# Reading an antibody interface with an acyl carrier protein

The target is an acyl carrier protein from Aequorivita: MEKEEIFKLIMSISTEVLPELEGKDIPITDSLKDWGANSIDRAEIVLMTLESLSLNIPMVEVTTTRTIEELVDILHARL

The starting antibody Fv has these heavy and light variable domains: VH: EVQLQQSGPELVRPGASMKISCKASGYTFTRYNMNWVKQSHGKNLEWIGLIAPRYGVASYNQKFKGKATLTVDKSSSTAYMELLSLTSEDSAVYYCARTDPRRSSFFRLDYWGQGTTLTVSS VL: QAVVTQESALTTSPGETVTLTCRSSTGDIAVGYYANWVQEKPDHLFTGLIGGATNRIPGVPARFSGSLIGDKAALTITGAQTEDEAIYFCALLLNGQWVFGGGTKLTVL

Folding the sequences together gives this model.
């Protein structure tokens, strides 16, 4: 699964959790925190992403990511 | 009741492509992942991949990348698998199988389709 | 890559307790492998029995139980019945991919 596909998935899930992100061009290098995602939103986005991919990675391995790109890189390495 | 109804058996020529359907009923289609499994020689099972219907995102066994393409139609609650460039090695029974993707539900493979027999004749 | 190994065949009798095992070439079967047990009956009838090594799927008879014993996952049928004659597959979730065992043919005579 390519990094671009993972990024699009994360953004689709992010827009579901935070509808105000609809239509925004968020750079992969940005943090969702800077776009209004609180810590509960970010945990939910990560969990929904892992569930969509049936990945059994411990949440602690992904909670240290700050940017969308960091999360994409971790997920890409495990796919 | 939860049901996964697959399309009927297929007899195809080498080099063709074909698409198998799996129509889901009795549950919220977008809440569960759909897996596809190949059974060769009436016994051996191989996982082909899964698709998350809510987002249309598919993940594949490396062995089946380029062979299989997974899609869904949310409006009809139907999952599809297309198999490309068929050879005799693709002759098998193919199943769709539902996974609860939640860790609290232990990733269970609870309901399976009835299988679709594919015969690739030479 | 990973190989999941099961007994190829076992025979039991009605009323007996039988245990099927599942082991991985990667070592001990961890809780995080989410071992599943599925039953195949004639005409390709597949039914999920156990998920997460020990969790009976709703509607599955109580005589079916799953466990982790030593380095293996186990399916135990307590008081086997003639309708339990089937092929039983173990599946492990390894790096986001399901890996199936070769299946155990259980005969109930």
């Amino acid at each position: 699964m390519e990094k671009e596909e993972i990024f699009k998935l994360i953004m689709s899930i992010s827009t579901e959790v935070l509808p105000e992100l609809e239509g925004k061009d968020i750079p992969i290098t940005d943090s969702l925190k800077d776009w209004g995602a609180n810590s509960i939103d970010r945990a939910e986005i990560v969990l929904m992403t892992l569930e969509s991919l049936s990945l059994n990675i411990p949440m602690v391995e992904v909670t240290t990511t700050r940017t969308i790109e960091e999360l994409v890189d971790i997920l890409h390495a495990r796919l | 009741e939860v049901q996964l109804q697959q399309s009927g058996p297929e007899l195809v020529r080498p080099g063709a492509s074909m698409k198998i359907s799996c129509k889901a009923s009795g549950y919220t289609f977008t809440r569960y992942n759909m897996n596809w499994v190949k059974q060769s020689h009436g016994k051996n099972l191989e996982w082909i991949g899964l698709i998350a219907p809510r987002y249309g995102v598919a993940s594949y066994n490396q062995k089946f990348k380029g062979k299989a393409t997974l899609t869904v139609d949310k409006s009809s609650s139907t999952a599809y698998m297309e198999l490309l460039s068929l050879t005799s090695e693709d002759s098998a029974v193919y199943y769709c199988a539902r996974t609860d993707p939640r860790r609290s539900s232990f990733f269970r493979l609870d309901y399976w389709g009835q299988g679709t027999t594919l015969t690739v004749s030479s | 890559q990973a190989v999941v190994t099961q007994e190829s065949a076992l025979t039991t009798s009605p009323g007996e307790t039988v245990t099927l095992t599942c082991r991985s070439s990667t070592g001990d079967i961890a809780v995080g492998y989410y071992a599943n047990w599925v039953q195949e009956k004639p005409d390709h009838l597949f039914t999920g029995l156990i998920g997460g090594a020990t969790n009976r799927i709703p509607g599955v008879p109580a005589r079916f139980s799953g466990s982790l014993i030593g380095d293996k996952a186990a399916l135990t049928i307590t008081g086997a019945q003639t309708e339990d004659e089937a092929i039983y597959f173990c599946a492990l979730l390894l790096n986001g991919q399901w890996v199936f065992g070769g299946g155990t043919k259980l005969t109930v005579l």

Residues are numbered sequentially along each chain, without an antibody numbering scheme. Every structure and binding outcome here is computed rather than measured.

The site spans two target helices and a loop. Heavy-chain CDR-H2 lies against target Met1, Leu9, Glu16 and Ser52, while CDR-H3 and the light chain surround target Asn56. Each trial is compared with the working design, the best so far, which stays unchanged unless a trial replaces it.

## The loops around target Asn56

Trial 1 changes light-chain Tyr34 to Lys and Gly96 to Asp. Tyr34 rests against target Asn56, and Gly96 grazes target residues 54 to 56. The modelled interaction gets much weaker. No reliable pose emerges; losing a flat ring and adding charges beside a neutral loop could both contribute.

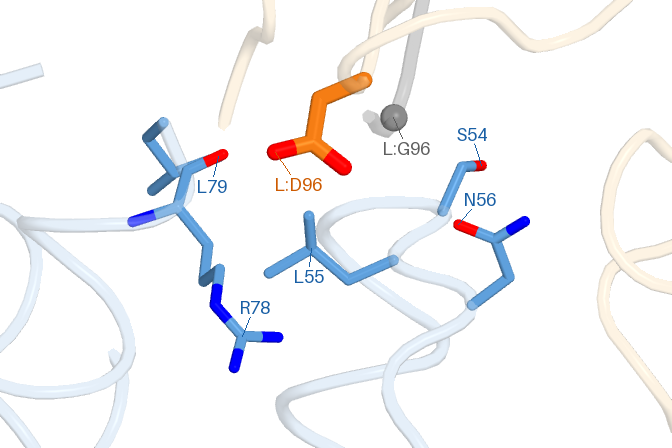
Light-chain Gly96 to Asp near target Ser54, Leu55 and Asn56, with old side chains gray, new ones orange and target residues blue. Here and below, any dashes link polar atoms that lie close in one sampled model; some don't hold up in repeat predictions, and the text doesn't count them.

Trial 2 changes heavy-chain Arg103 to Asn and Phe107 to Tyr, with light-chain Tyr34 to Lys. All three originals touch target Asn56; Arg103 also hydrogen-bonds to the target backbone at Leu55 and Ile57, and Phe107 contacts target Ser54. The set is expected to reduce affinity greatly. The placement is uncertain, but Asn probably lacks arginine's reach to those backbone oxygens.

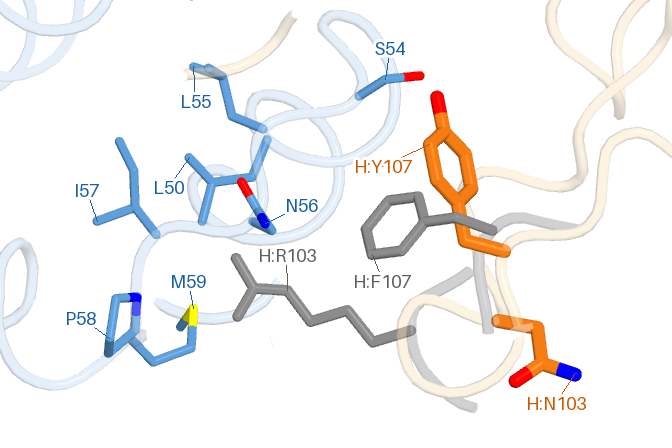
Heavy-chain Arg103 to Asn and Phe107 to Tyr beside target Ser54 through Ile57.

Trial 3 changes heavy-chain Arg103, the backbone-binding arginine, to Pro, and light-chain Leu93 to Asn. Leu93 lies against target Asn56 and hydrogen-bonds to it through its own backbone. A far weaker modelled interaction results, without a dependable pose. Proline cannot donate hydrogen bonds, which may explain part of the loss.

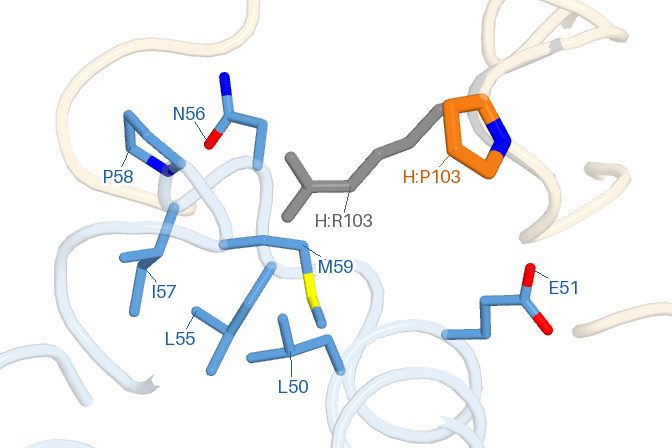
Heavy-chain Arg103 to Pro near target Leu55, Asn56 and Ile57.

## CDR-H2 and the helical face

Trial 4 changes heavy-chain Ala52 to Val and Arg54 to Leu, plus light-chain Gly96 to Ser. Ala52 sits against target Ser52, Arg54 forms a salt bridge with target Glu16, and Gly96 skims the target loop. Predicted affinity is sharply reduced. The model cannot settle on a pose. Leucine cannot pair with glutamate, making that change a plausible suspect.

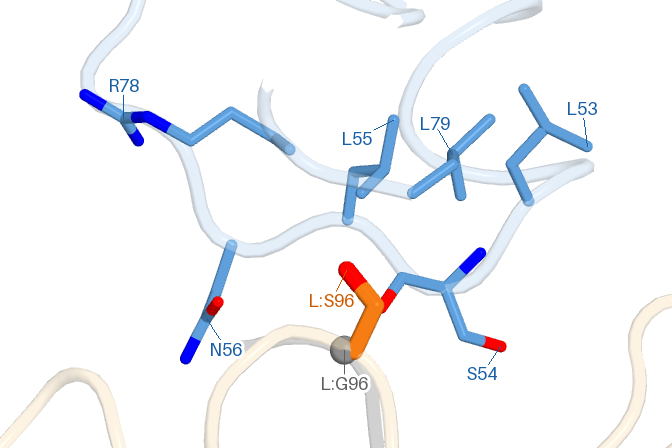
Light-chain Gly96 to Ser beside target Leu53 through Asn56 and Leu79.

Trial 5 changes heavy-chain Val57 to Thr and light-chain Leu93 to Pro. Val57 contacts target Met1 and Leu9, while Leu93 meets target Asn56. The modelled interaction weakens greatly, leaving the pose unresolved. Threonine brings a hydroxyl to a greasy patch, and proline may distort the backbone that bonds to Asn56.

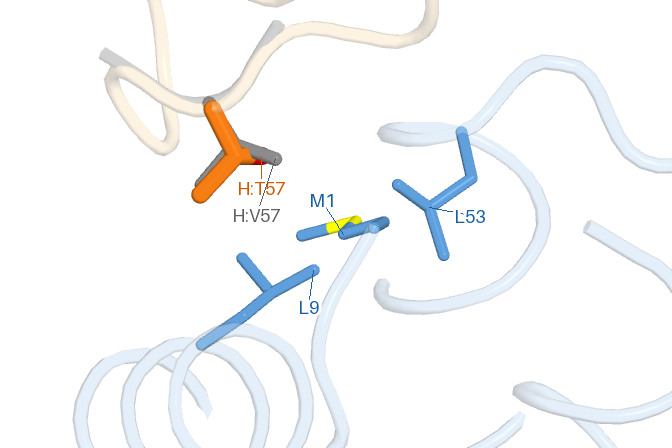
Heavy-chain Val57 to Thr near target Met1, Leu9 and Leu53.

Trial 6 changes heavy-chain Ala52 to Leu and Arg102 to Gly. The alanine meets target Ser52; the arginine only brushes target Glu51. This pair is expected to reduce affinity. With no trustworthy pose the cause is open, though leucine adds bulk and glycine may loosen CDR-H3.

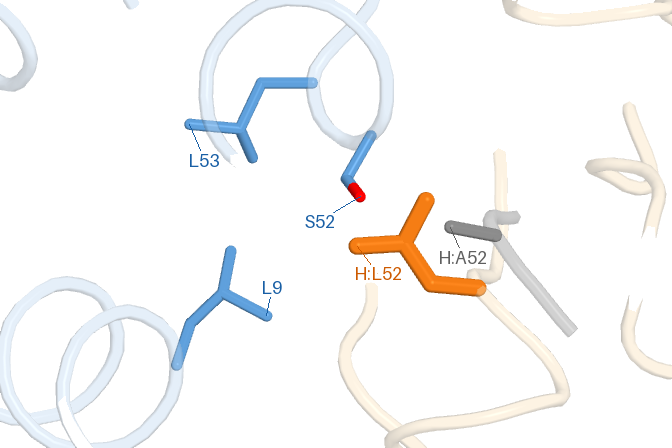
Heavy-chain Ala52 to Leu beside target Leu9, Ser52 and Leu53.

Trial 7 changes heavy-chain Val57 to Ile, with light-chain Gly32 to Leu and Gln97 to Arg. Val57 covers target Met1 and Leu9, the Gly32 backbone bonds to target Asn56, and Gln97 has no persistent contact. The modelled interaction gets stronger, and all three changes enter the working design. Each position keeps the same partners, or lack of them, so the contacts do not explain the gain. Isoleucine may fill the hydrophobic patch better, but its share is unknown.

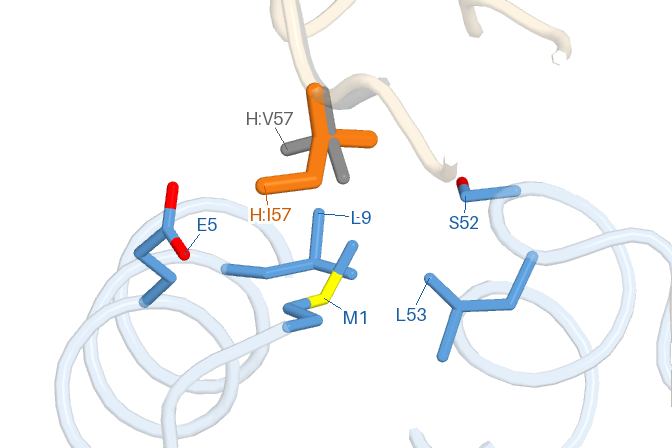
Heavy-chain Val57 to Ile against target Met1 and Leu9.

Trial 8 changes heavy-chain Ala52 to Gly, Ile57 to Leu and Pro101 to Ser. These positions contact target Ser52, the Met1/Leu9 patch and Glu51, respectively. The combination is expected to reduce affinity substantially. No clear pose forms; glycine and serine may trade small packing surfaces for unhelpful flexibility.

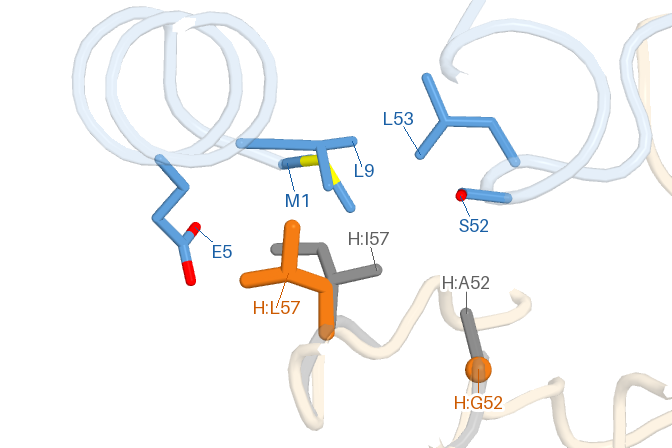
Heavy-chain Ile57 to Leu and Ala52 to Gly near target Met1, Leu9 and Ser52.

Trial 9 changes heavy-chain Tyr55 to Asn, Ile57 to Pro and Ala58 to Trp. Tyr55 lies across target Leu9, Ile13 and Glu16, hydrogen-bonding to the last. Ile57 covers target Met1 and Leu9, and Ala58 grazes Met1. The modelled interaction is much weaker, and its geometry uncertain. Asn probably cannot replace a ring that serves both greasy and polar partners.

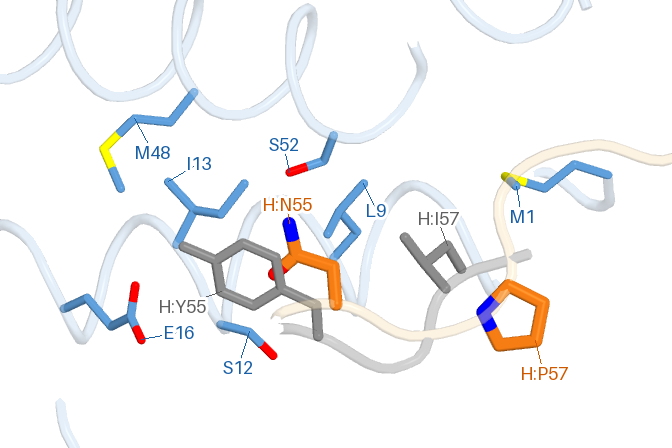
Heavy-chain Tyr55 to Asn and Ile57 to Pro near target Met1, Leu9, Ile13 and Glu16.

Trial 10 changes heavy-chain Ile57 to Asp and Pro101 to Thr, with light-chain Gly96 to Leu. Ile57 meets target Met1 and Leu9, Pro101 meets target Glu51, and Gly96 skims target residues 53 to 56. Expected affinity drops steeply. No pose is convincing, but a carboxylate against hydrophobic side chains is likely to be costly.

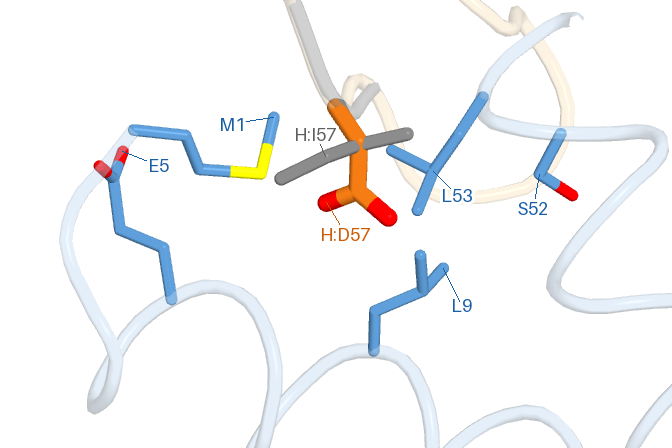
Heavy-chain Ile57 to Asp near target Met1, Glu5 and Leu9.

## The rim near target Leu53 and Leu79

Trial 11 changes heavy-chain Ser59 to Leu and light-chain Tyr33 to Asn. Ser59 lightly touches target Met1 and Leu53, and Tyr33 brushes target Asn56. The modelled interaction gets far weaker, with no reliable placement. Such faint contacts do not account for the loss.

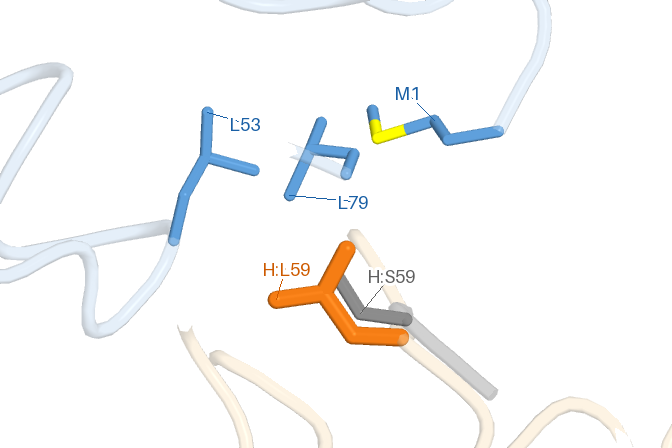
Heavy-chain Ser59 to Leu near target Met1, Leu53 and Leu79.

Trial 12 changes heavy-chain Ser59 to Thr and light-chain Gly96 to Ser. Ser59 grazes target Met1 and Leu53, and Gly96 skims target residues 53 to 56. The pair is expected to enhance affinity greatly, and both changes join the working design. Each new residue now brushes target Leu79. Unchanged light-chain Asn95 gains packing on target Leu55, a hydrogen bond from its backbone to target Asn56, and another to the backbone of target Arg78. The small changes may settle CDR-L3 against the target. Ser96 also appears in trial 4, so it evidently does not guarantee a gain.

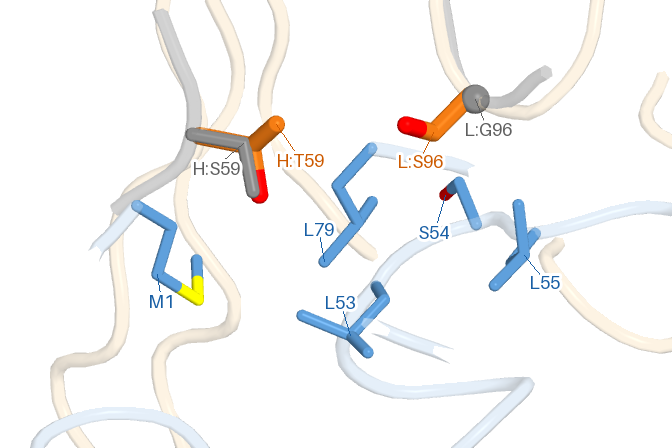
Light-chain Gly96 to Ser and heavy-chain Ser59 to Thr near target Leu53, Leu55 and Leu79.

## Contacts across both chains

Trial 13 changes heavy-chain Ile57 to Asn, with light-chain Leu32 to Ile and Leu93 to His. Ile57 covers target Met1 and Leu9. Both leucines bond to target Asn56 through their backbones, and Leu32 now also touches target Pro58. A large weakening of the modelled interaction follows. The antibody docks differently: Asn57 bonds to target Leu53 and Ser54, Ile32 meets target Leu47, and His93 bonds to target Glu51. Polar replacements may favor new partners at the expense of the earlier fit.

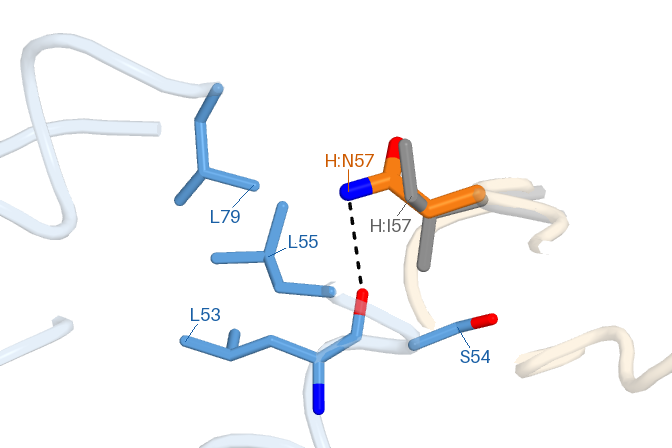
Heavy-chain Ile57 to Asn near target Leu53 and Ser54, with the earlier binder overlaid.

Trial 14 changes light-chain Asn95 to Tyr and Ser96 to Leu. Asn95 contacts target Leu55 and hydrogen-bonds with target Asn56 and Arg78, while Ser96 lightly touches the rim. These changes are expected to reduce affinity severely. In a different pose, Tyr95 meets target Ile57 and Met59, and Leu96 meets target Leu47, Leu50 and Glu51. The larger pair probably cannot fit where the compact one does.

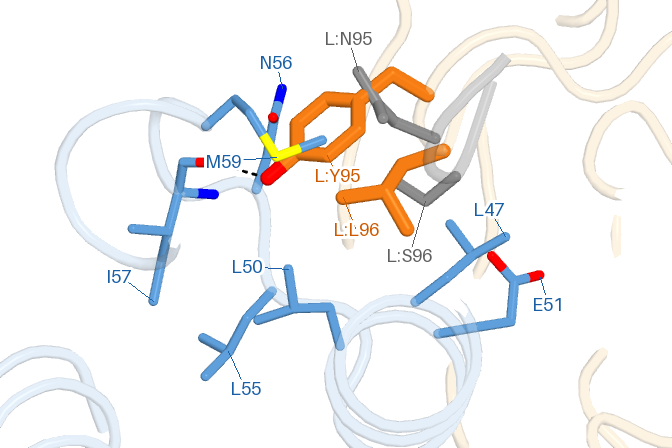
Light-chain Asn95 to Tyr and Ser96 to Leu near target Leu47, Leu50, Ile57 and Met59, with the earlier binder overlaid.

Trial 15 changes heavy-chain Arg54 to Asn and Pro101 to Leu. Arg54 pairs with target Glu16, and Pro101 rests on target Glu51. The modelled interaction becomes much weaker. Leu101 still meets Glu51, but Asn54 scarcely reaches Glu16. Heavy-chain Tyr55, Arg103 and Phe107 also lose contacts, suggesting that the missing salt bridge, the altered loop or both loosen the wider interface.

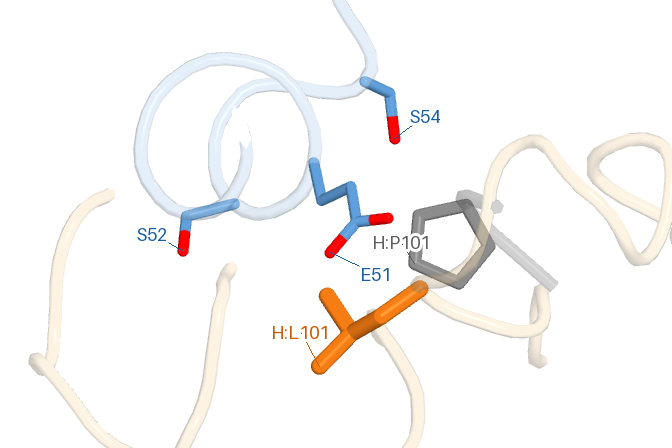
Heavy-chain Pro101 to Leu beside target Glu51, Ser52 and Ser54.

Trial 16 changes heavy-chain Ala52 to Leu and light-chain Tyr34 to Arg. They start against target Ser52 and Asn56, respectively. Predicted affinity is greatly reduced. Leu52 adds contact with target Leu9, and Arg34 bonds to the target Ser54 backbone. However, heavy-chain Asn33 exchanges its bonds to target Glu51 and Ser54 for one to target Ser52, and heavy-chain Ile57 leaves target Met1 while gaining target Lys8. The longer side chains seem to nudge their neighbors out of register.

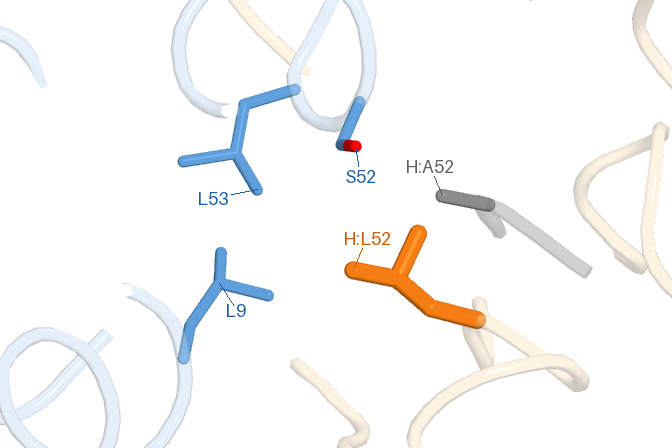
Heavy-chain Ala52 to Leu against target Leu9 and Ser52.

## What the target favors

The best design comes from trial 12 and carries heavy-chain Ile57 and Thr59 with light-chain Leu32, Ser96 and Arg97. Its modelled interaction is much stronger than the starting one, with a confidently predicted interface.

Its sequence is: VH: EVQLQQSGPELVRPGASMKISCKASGYTFTRYNMNWVKQSHGKNLEWIGLIAPRYGIATYNQKFKGKATLTVDKSSSTAYMELLSLTSEDSAVYYCARTDPRRSSFFRLDYWGQGTTLTVSS VL: QAVVTQESALTTSPGETVTLTCRSSTGDIAVLYYANWVQEKPDHLFTGLIGGATNRIPGVPARFSGSLIGDKAALTITGAQTEDEAIYFCALLLNSRWVFGGGTKLTVL

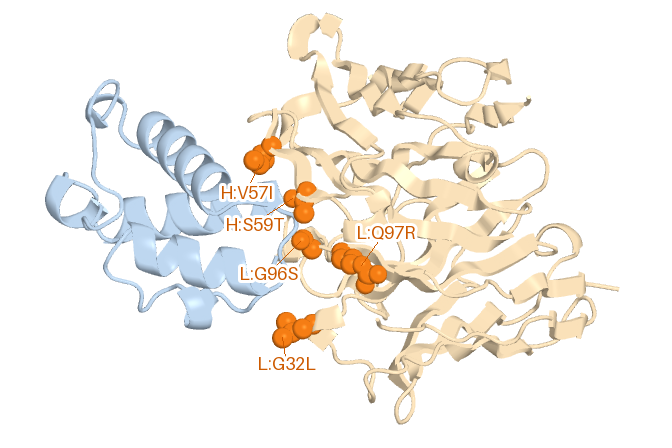
The final complex, with the target pale blue, the binder pale orange and the changed side chains as orange spheres.

Every trial combines changes, so preferences at single positions remain inferences. On the helical face, the predictions favor heavy-chain Arg54 and Tyr55 at target Glu16, hydrophobic Ile57 on target Met1 and Leu9, and small Ala52 at target Ser52. Heavy-chain Asn33 supplies hydrogen bonds to target Glu51 and Ser54, with compact Pro101 against Glu51.

At the target's Asn56 loop, they favor the long hydrogen-bond donor of heavy-chain Arg103, the rings of heavy-chain Phe107 and light-chain Tyr34, and backbone bonds from light-chain Leu32 and Leu93. The rim suits small polar residues: heavy-chain Thr59 and light-chain Asn95 and Ser96.

The predictions argue against polar residues on the Met1/Leu9 patch, losing the Glu16 salt bridge, positive charge in place of light-chain Tyr34, new prolines in the contact loops, and bulk at heavy-chain 52 and 59 or light-chain 95 and 96.